Side-chain changes in a nanobody directed at ribonuclease P protein component 4

The only tryptophan of ribonuclease P protein component 4 from a Candidatus Woesearchaeota archaeon lies in a loop at the site examined here, alongside strands bearing nonpolar side chains and a number of arginines. Nothing was tested at the bench: all structures and effects on binding were predicted by a model.

Target sequence: MARYYRKPAKQQKLARERITELFSQATLRAQKQPELAKRYVILARKIGMKYKVRIPPELRRRFCRHCNAYWTSANSRIRLRKGMLVMYCLECRHFRRFRYK

Starting nanobody sequence: QVQLVESGGGLVQAGGSLRLSCAASGRTGSIIAMGWFRQAQGKEREFVATILVINDVKYYTNSVKGRFTISRDDATNTVYLQMNSLKPEDTAIYYCAALVSADADDIRGAEYYDYWGQGTQVTVSS

Computed backbone of the complex, before any changes:
Amino acid sequence: MARYYRKPAKQQKLARERITELFSQATLRAQKQPELAKRYVILARKIGMKYKVRIPPELRRRFCRHCNAYWTSANSRIRLRKGMLVMYCLECRHFRRFRYK
Amino acid sequence: QVQLVESGGGLVQAGGSLRLSCAASGRTGSIIAMGWFRQAQGKEREFVATILVINDVKYYTNSVKGRFTISRDDATNTVYLQMNSLKPEDTAIYYCAALVSADADDIRGAEYYDYWGQGTQVTVSS
């Protein structure tokens, strides 16, 4: 049987709103409560997986994909090289690279 | 090709707050980072805070962490510096700067910023 349960569009809309709120809370907590900010990132990713919704690209760029740390000046290092922003996560020693031209 | 206009400076008592604004115009699509530097009388220009356009990650000098917040409005290409718990040591001319260069070893280095505003005076009295 190929039929399977599909998440209602209303539940996906609520999941997107919850994800956005979690990232707003992570931003507020990041300086003084970095472990709480990480927990919000973890929860937002779990919500996205459960309801089949993608975290928006602008929010996906704010944390480390390997350890879920919400990036701040205390836990990241940045260098700019022609066309490339290289972010190094000080928590787990993984790099993330972004093109910006 | 980028013009920066600061506003919001002034005189305030210690413990007070000010909010600086910096509006960017011109070829703003090439801006990689926008930030704030300050220069006190008789001293070298020093880094205060910067924000990355691509992901809004923020960098602060140690002496302002927890007191200053940098933010950006993407729709208006405007950067703000909310300055709370101001101290006399924060007295300086505050300059907005924009980084459009492709290479920078340290985004806290003033030498990597290509465009500068004229500055706005912040004076904190004891």

Residues were numbered sequentially along each chain, not by an antibody scheme. All changes were made in the binder. Each variant was built on, and compared with, the current lead, initially the starting nanobody.

The I32D/L52F/D105E variant was assessed first, and its predicted binding was weaker than that of the current lead. In the lead, I32 in CDR1 rested against target L80 and Y100, L52 in CDR2 against target I78 and L85, and D105 in CDR3 formed a salt bridge with target R81. The variant could not be docked reliably. A charge on a nonpolar surface or an oversized ring may have been responsible, but the changes were not separated.

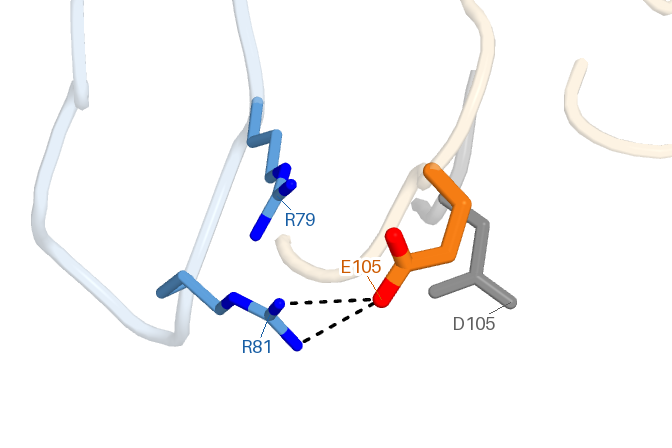
D105E near target R79 and R81, with the old side chain in gray, the new one in orange and target residues in blue, as in all close-ups. Dashes in these pictures mark polar contacts in a single prediction; the text follows the consensus of the predictions, so the two can differ.

The binder with Y59K/I107F was predicted to match the current lead, which was retained. Y59 in CDR2 had lain against target S73 and I78 and hydrogen-bonded to S76, whereas lysine only grazed the first two. In CDR3, F107 extended the isoleucine's contact with target L80 to I78 and L85, while binder L99 and A102 lost contacts. Gains and losses may have cancelled.

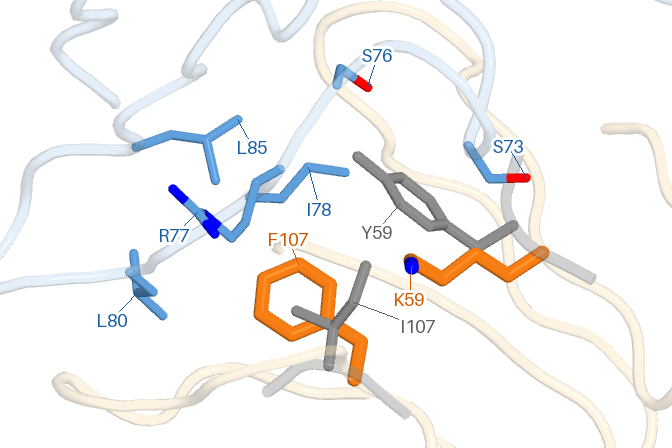
Y59K/I107F with target S73, S76, I78, L80 and L85.

Carrying I32V/L99D/I107P, the binder was predicted to bind worse than the current lead and was set aside. All three original side chains had touched target L80, and no dependable model of the new complex emerged. Shortening one, charging another and replacing the third with proline plausibly disrupted the nonpolar cover over that leucine.

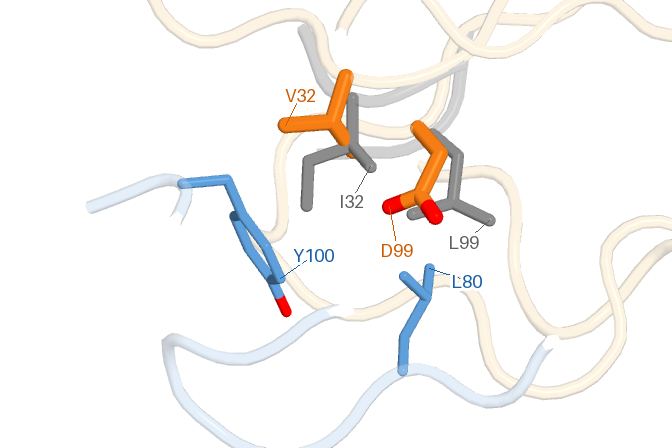
I32V/L99D, overlaid on the earlier design's pose, with target L80 and Y100.

For the N55Y/A104D variant, computed binding was weaker than that of the current lead, which stayed in place. N55 in CDR2 had hydrogen-bonded to the backbone of target R61, and A104 in CDR3 had paired backbone to backbone with target L80 while packing against it. The variant's position on the target was uncertain. Tyrosine may have been too long for the former role, or aspartate too polar for the latter.

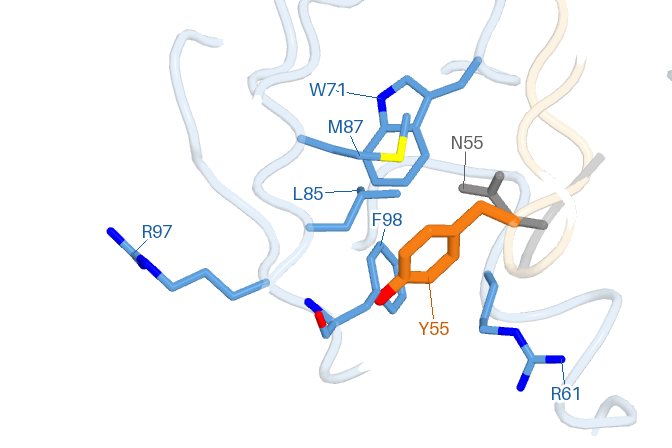
N55Y, overlaid on the earlier design's pose, with target R61, W71, L85, M87 and F98.

The binder with I54L/D114Q was predicted to outbind the current lead and replaced it. L54 in CDR2 kept the backbone hydrogen bond to target R61 and the packing on R61 and F98, and also reached L85. Leucine branches farther from the backbone than isoleucine, which may have suited this patch. Position 114 in CDR3 stayed clear of the target. Elsewhere, binder I107 gained contact with target I78, while binder A102 lost its backbone bonds to target R81 and K82.

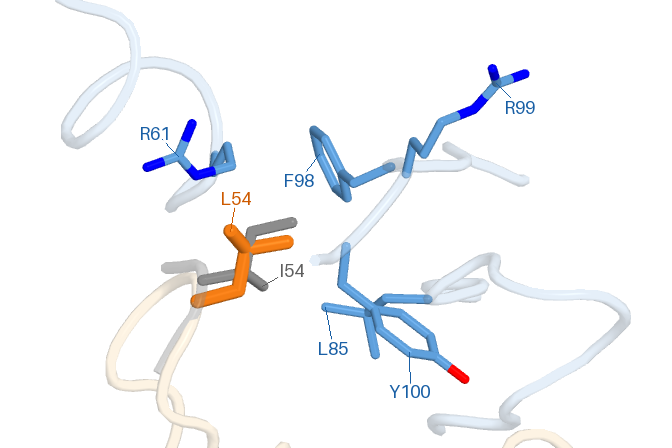
I54L with target R61, L85 and F98.

Carrying K58A, the binder was predicted to bind better than the current lead and was taken forward. K58 in CDR2 had made a backbone hydrogen bond with target S73, which alanine only brushed. The contacts therefore did not explain the gain, although removing a positive charge might help against so basic a target.

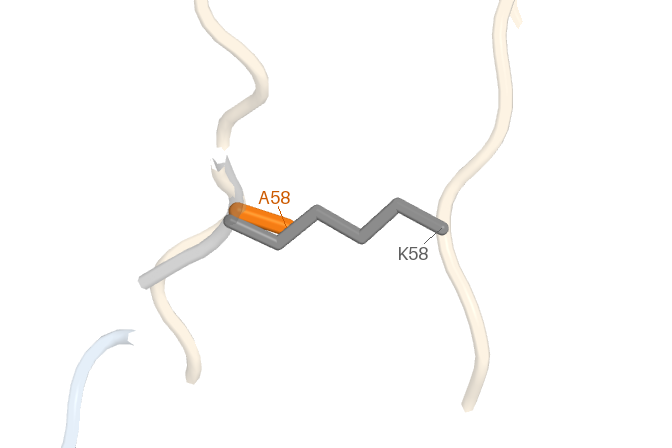
K58A, with no target residue close enough to be drawn.

The L52R/V57A/D103H variant had far weaker predicted binding than the current lead and was discarded. L52 had contacted target I78 and L85, V57 in CDR2 had lightly touched target W71, T72, S76 and M87, and D103 in CDR3 had hydrogen-bonded to the backbone of target K82. No reliable complex was obtained. Arginine on a nonpolar patch was a likely liability, though either other change could have contributed.

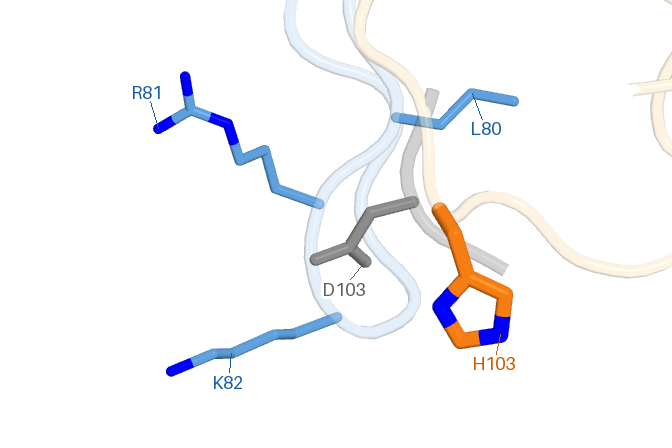
D103H, overlaid on the earlier design's pose, with target L80, R81 and K82.

The binder with D105Q was expected to match the current lead, which was kept. In this lead D105 only skimmed target I78, R79 and R81, and glutamine was similarly loose against I78 and R79. The negative charge apparently contributed little in this arrangement.

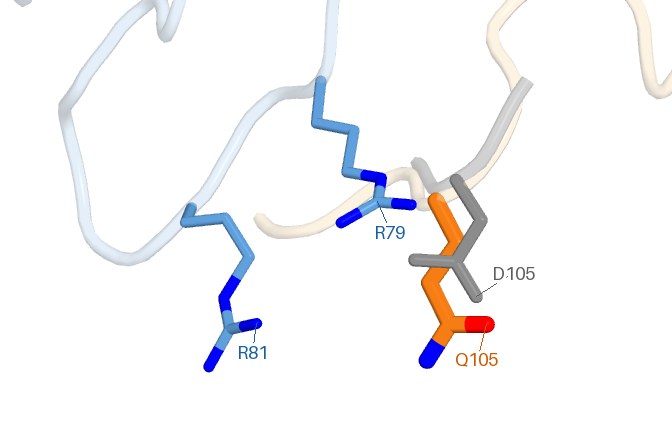
D105Q with target R79 and R81.

Carrying L54I/Q114D, the binder was predicted to bind worse than the current lead, so L54 and Q114 were retained. This reversal removed the contact between position 54 and target L85, along with a hydrogen bond from the backbone of binder N55 to target R62. Binder D56 regained a salt bridge with target R62, evidently without compensating. The pattern supported leucine at 54, although an indirect effect of position 114, changed alongside it both times, could not be excluded.

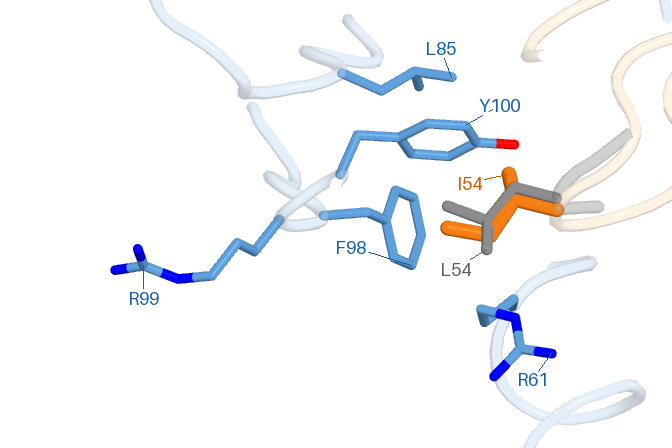
L54I with target R61, L85 and F98.

For the G29Y/V57H/Y59L variant, modelled binding was on par with that of the current lead, which remained unchanged. H57 settled against target W71, T72, I78 and M87, more closely engaged than valine, and hydrogen-bonded to S76. L59 kept the packing on target S73 and I78 but lacked the hydroxyl that had bonded to S76, so histidine may have taken over that role. In CDR1, G29 had grazed target K101, and tyrosine found no lasting partner.

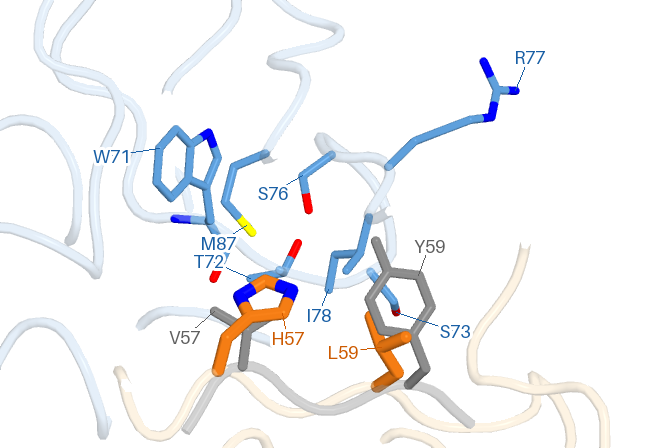
V57H/Y59L with target W71, T72, S73, S76, I78 and M87.

The binder with D103I was predicted to underperform the current lead and was not kept. Isoleucine could not reproduce the aspartate's hydrogen bond to the backbone of target K82 and made only glancing contact with L80 and K82. Binder A102 recovered its backbone bonds to target R81 and K82, apparently too little to compensate. This single change suggested that a polar, acidic group suited position 103.

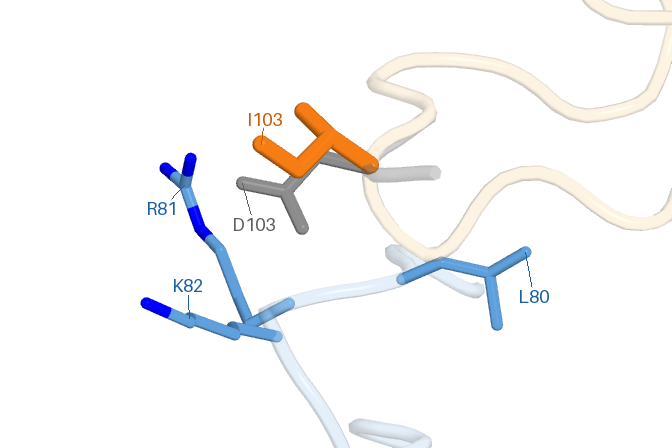
D103I with target L80, R81 and K82.

Carrying S30Q/D56E/D105R, the binder was predicted to bind much like the current lead, which was retained. S30 in CDR1 had brushed target K101, and glutamine made no persistent contact. E56 in CDR2 was as marginal against target R62 as aspartate had been, and R105 only skimmed target I78 and R79. These loose contacts may explain why even a charge reversal was tolerated.

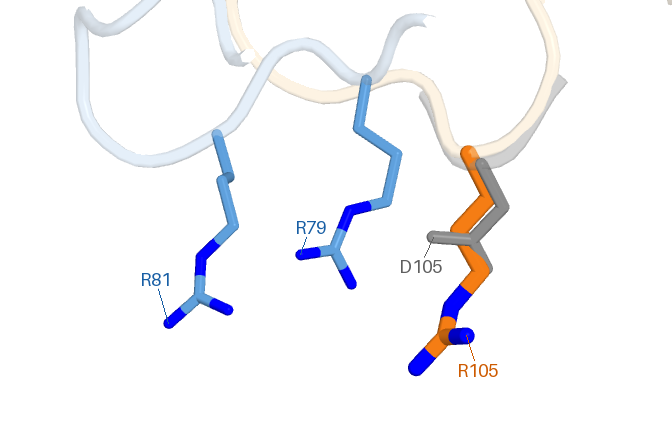
D105R with target R79 and R81.

The A104T/D106N variant had stronger predicted binding than the current lead and succeeded it. T104 preserved the backbone pairing and packing with target L80, and position 106 in CDR3 made no stable contact before or after. The differences lay in their neighbors: binder D103 exchanged its bond to the target K82 backbone for a salt bridge with R81, and binder D105 formed one with target R79. Together, the changes may have repositioned the loop's acidic groups toward these arginines.

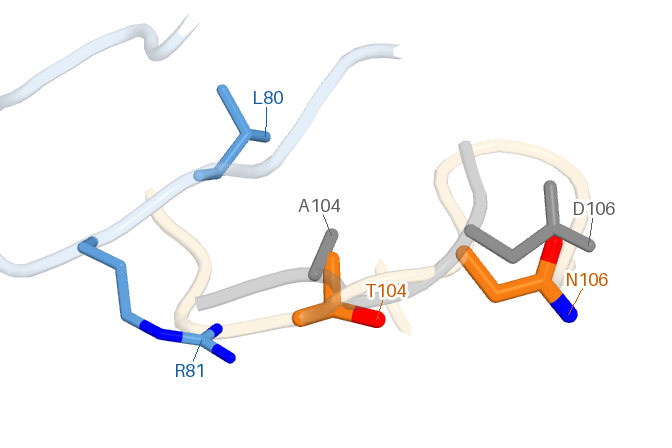
A104T/D106N with target L80 and R81.

The binder with A33L/L52V/A110P was predicted to outbind the current lead and was adopted. L33 in CDR1 reached target I78, which alanine had not, while the shorter V52 drew back from target I78 and L85. The smaller residue may have made room for the larger. Position 110 in CDR3 remained away from the target. Binder V57 also packed against target M87, and binder I32 lost contact with target L80.

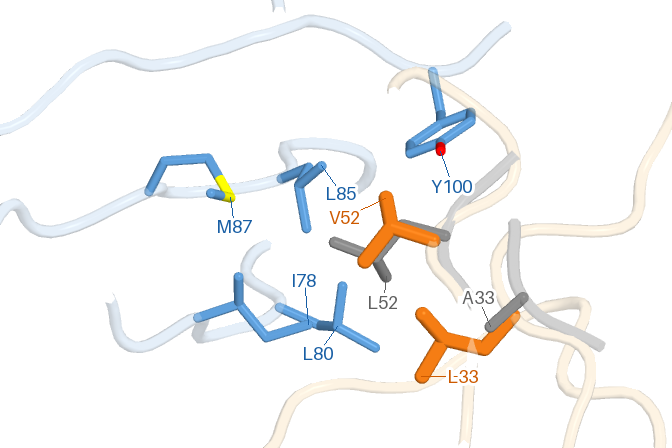
A33L/L52V with target I78, L80, L85 and M87.

Carrying L33A/N106D, the binder was predicted to bind worse than the current lead and was dropped. Alanine gave up the contact with target I78, although binder V52 closed in on target I78 and L85 and binder I32 returned to target L80. D106 still had no stable partner, but the salt bridge from binder D103 to target R81 disappeared. Either loss could have accounted for the decline.

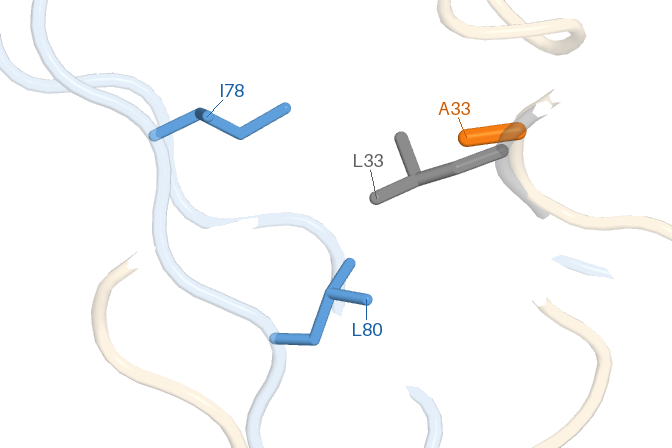
L33A with target I78 and L80.

For the L33R/V52A/Y59H variant, computed binding was far weaker than that of the current lead, which was kept. All three original residues had been in contact with target I78, V52 only lightly, and the variant could not be placed with confidence. Introducing a charge while reducing the nonpolar surface around that isoleucine was a plausible cause.

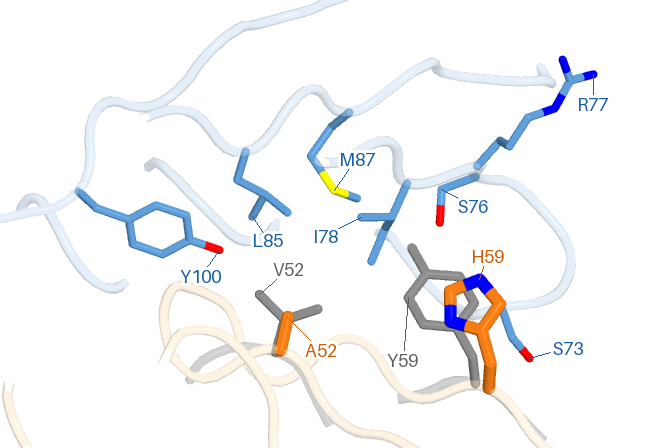
V52A/Y59H with target S73, S76, I78 and L85.

The binder with N55R was predicted to fall far short of the current lead and was rejected. Asparagine had hydrogen-bonded to the backbone of target R61 and, through its own backbone, to R62. Arginine lost those bonds and brought a positive charge close to R61. New packing against target M87 and F98 apparently could not offset this. As with the earlier tyrosine, a large side chain seemed poorly suited to the role of the compact amide.

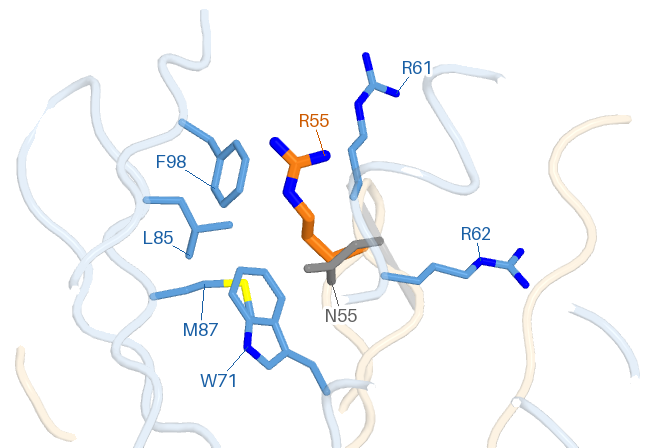
N55R with target R61, R62, M87 and F98.

Carrying I32L/L54F, the binder was predicted to bind worse than the current lead and was not adopted. L32 lay against target Y100 just as isoleucine had. F54 still touched target R61 and F98 but lost both the L85 contact and the backbone hydrogen bond to R61. This pointed to a poor fit for the ring, although neither change was tested alone.

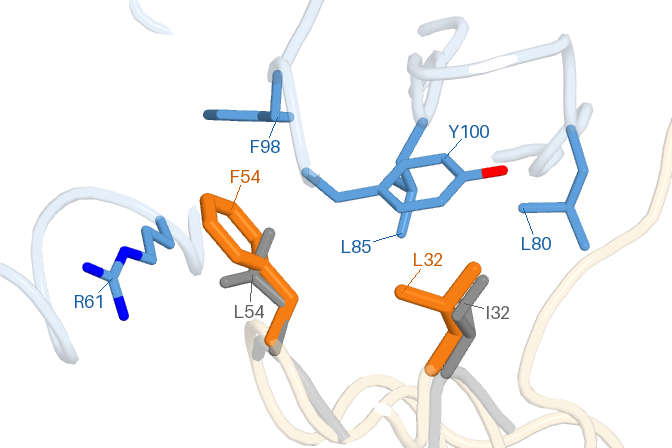
I32L/L54F with target R61, L80, L85, F98 and Y100.

The best design overall carried A33L/L52V/I54L/K58A/A104T/D106N/A110P/D114Q. It was predicted to bind far better than the starting nanobody, with moderate confidence in the modelled interface.

Final nanobody sequence: QVQLVESGGGLVQAGGSLRLSCAASGRTGSIILMGWFRQAQGKEREFVATIVVLNDVAYYTNSVKGRFTISRDDATNTVYLQMNSLKPEDTAIYYCAALVSADTDNIRGPEYYQYWGQGTQVTVSS

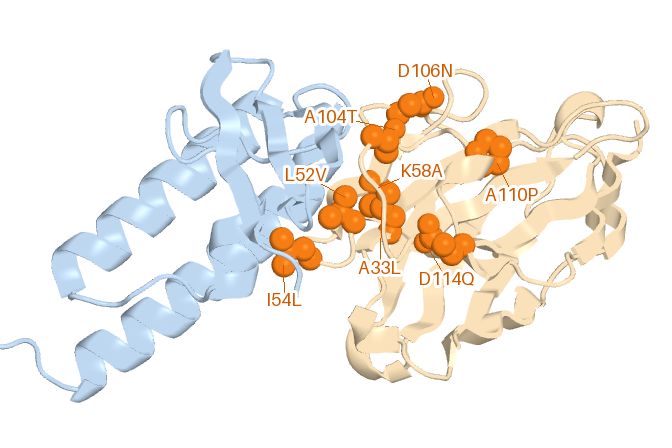
The final complex, with the target in pale blue, the binder in pale orange and side chains that differ from the start as orange spheres.

Overall, the predictions favored nonpolar cover over target I78, L80, L85 and F98, supplied by binder L33, L54, L99 and I107, with a smaller valine at 52 accompanying L33. Binder I32 covered target Y100, while V57 and Y59 met the region from target W71 to I78, where H57 with L59 was an alternative. The favored polar contacts came from a compact asparagine at 55 bonding to the target R61 backbone, an aspartate at 103 facing target R81, and a threonine at 104 whose backbone paired with target L80. Alanine was preferred to lysine at 58. D105 formed a salt bridge in the final design, although that position had tolerated other charges in an earlier lead.

The clearest changes to avoid, on these predictions, were arginine at 55 beside target R61 and the nonpolar isoleucine at 103. Charged residues at 32, 33, 52, 99 or 104, and phenylalanine at 52 or 54, also appeared only in variants with weaker predicted binding, but always alongside other changes.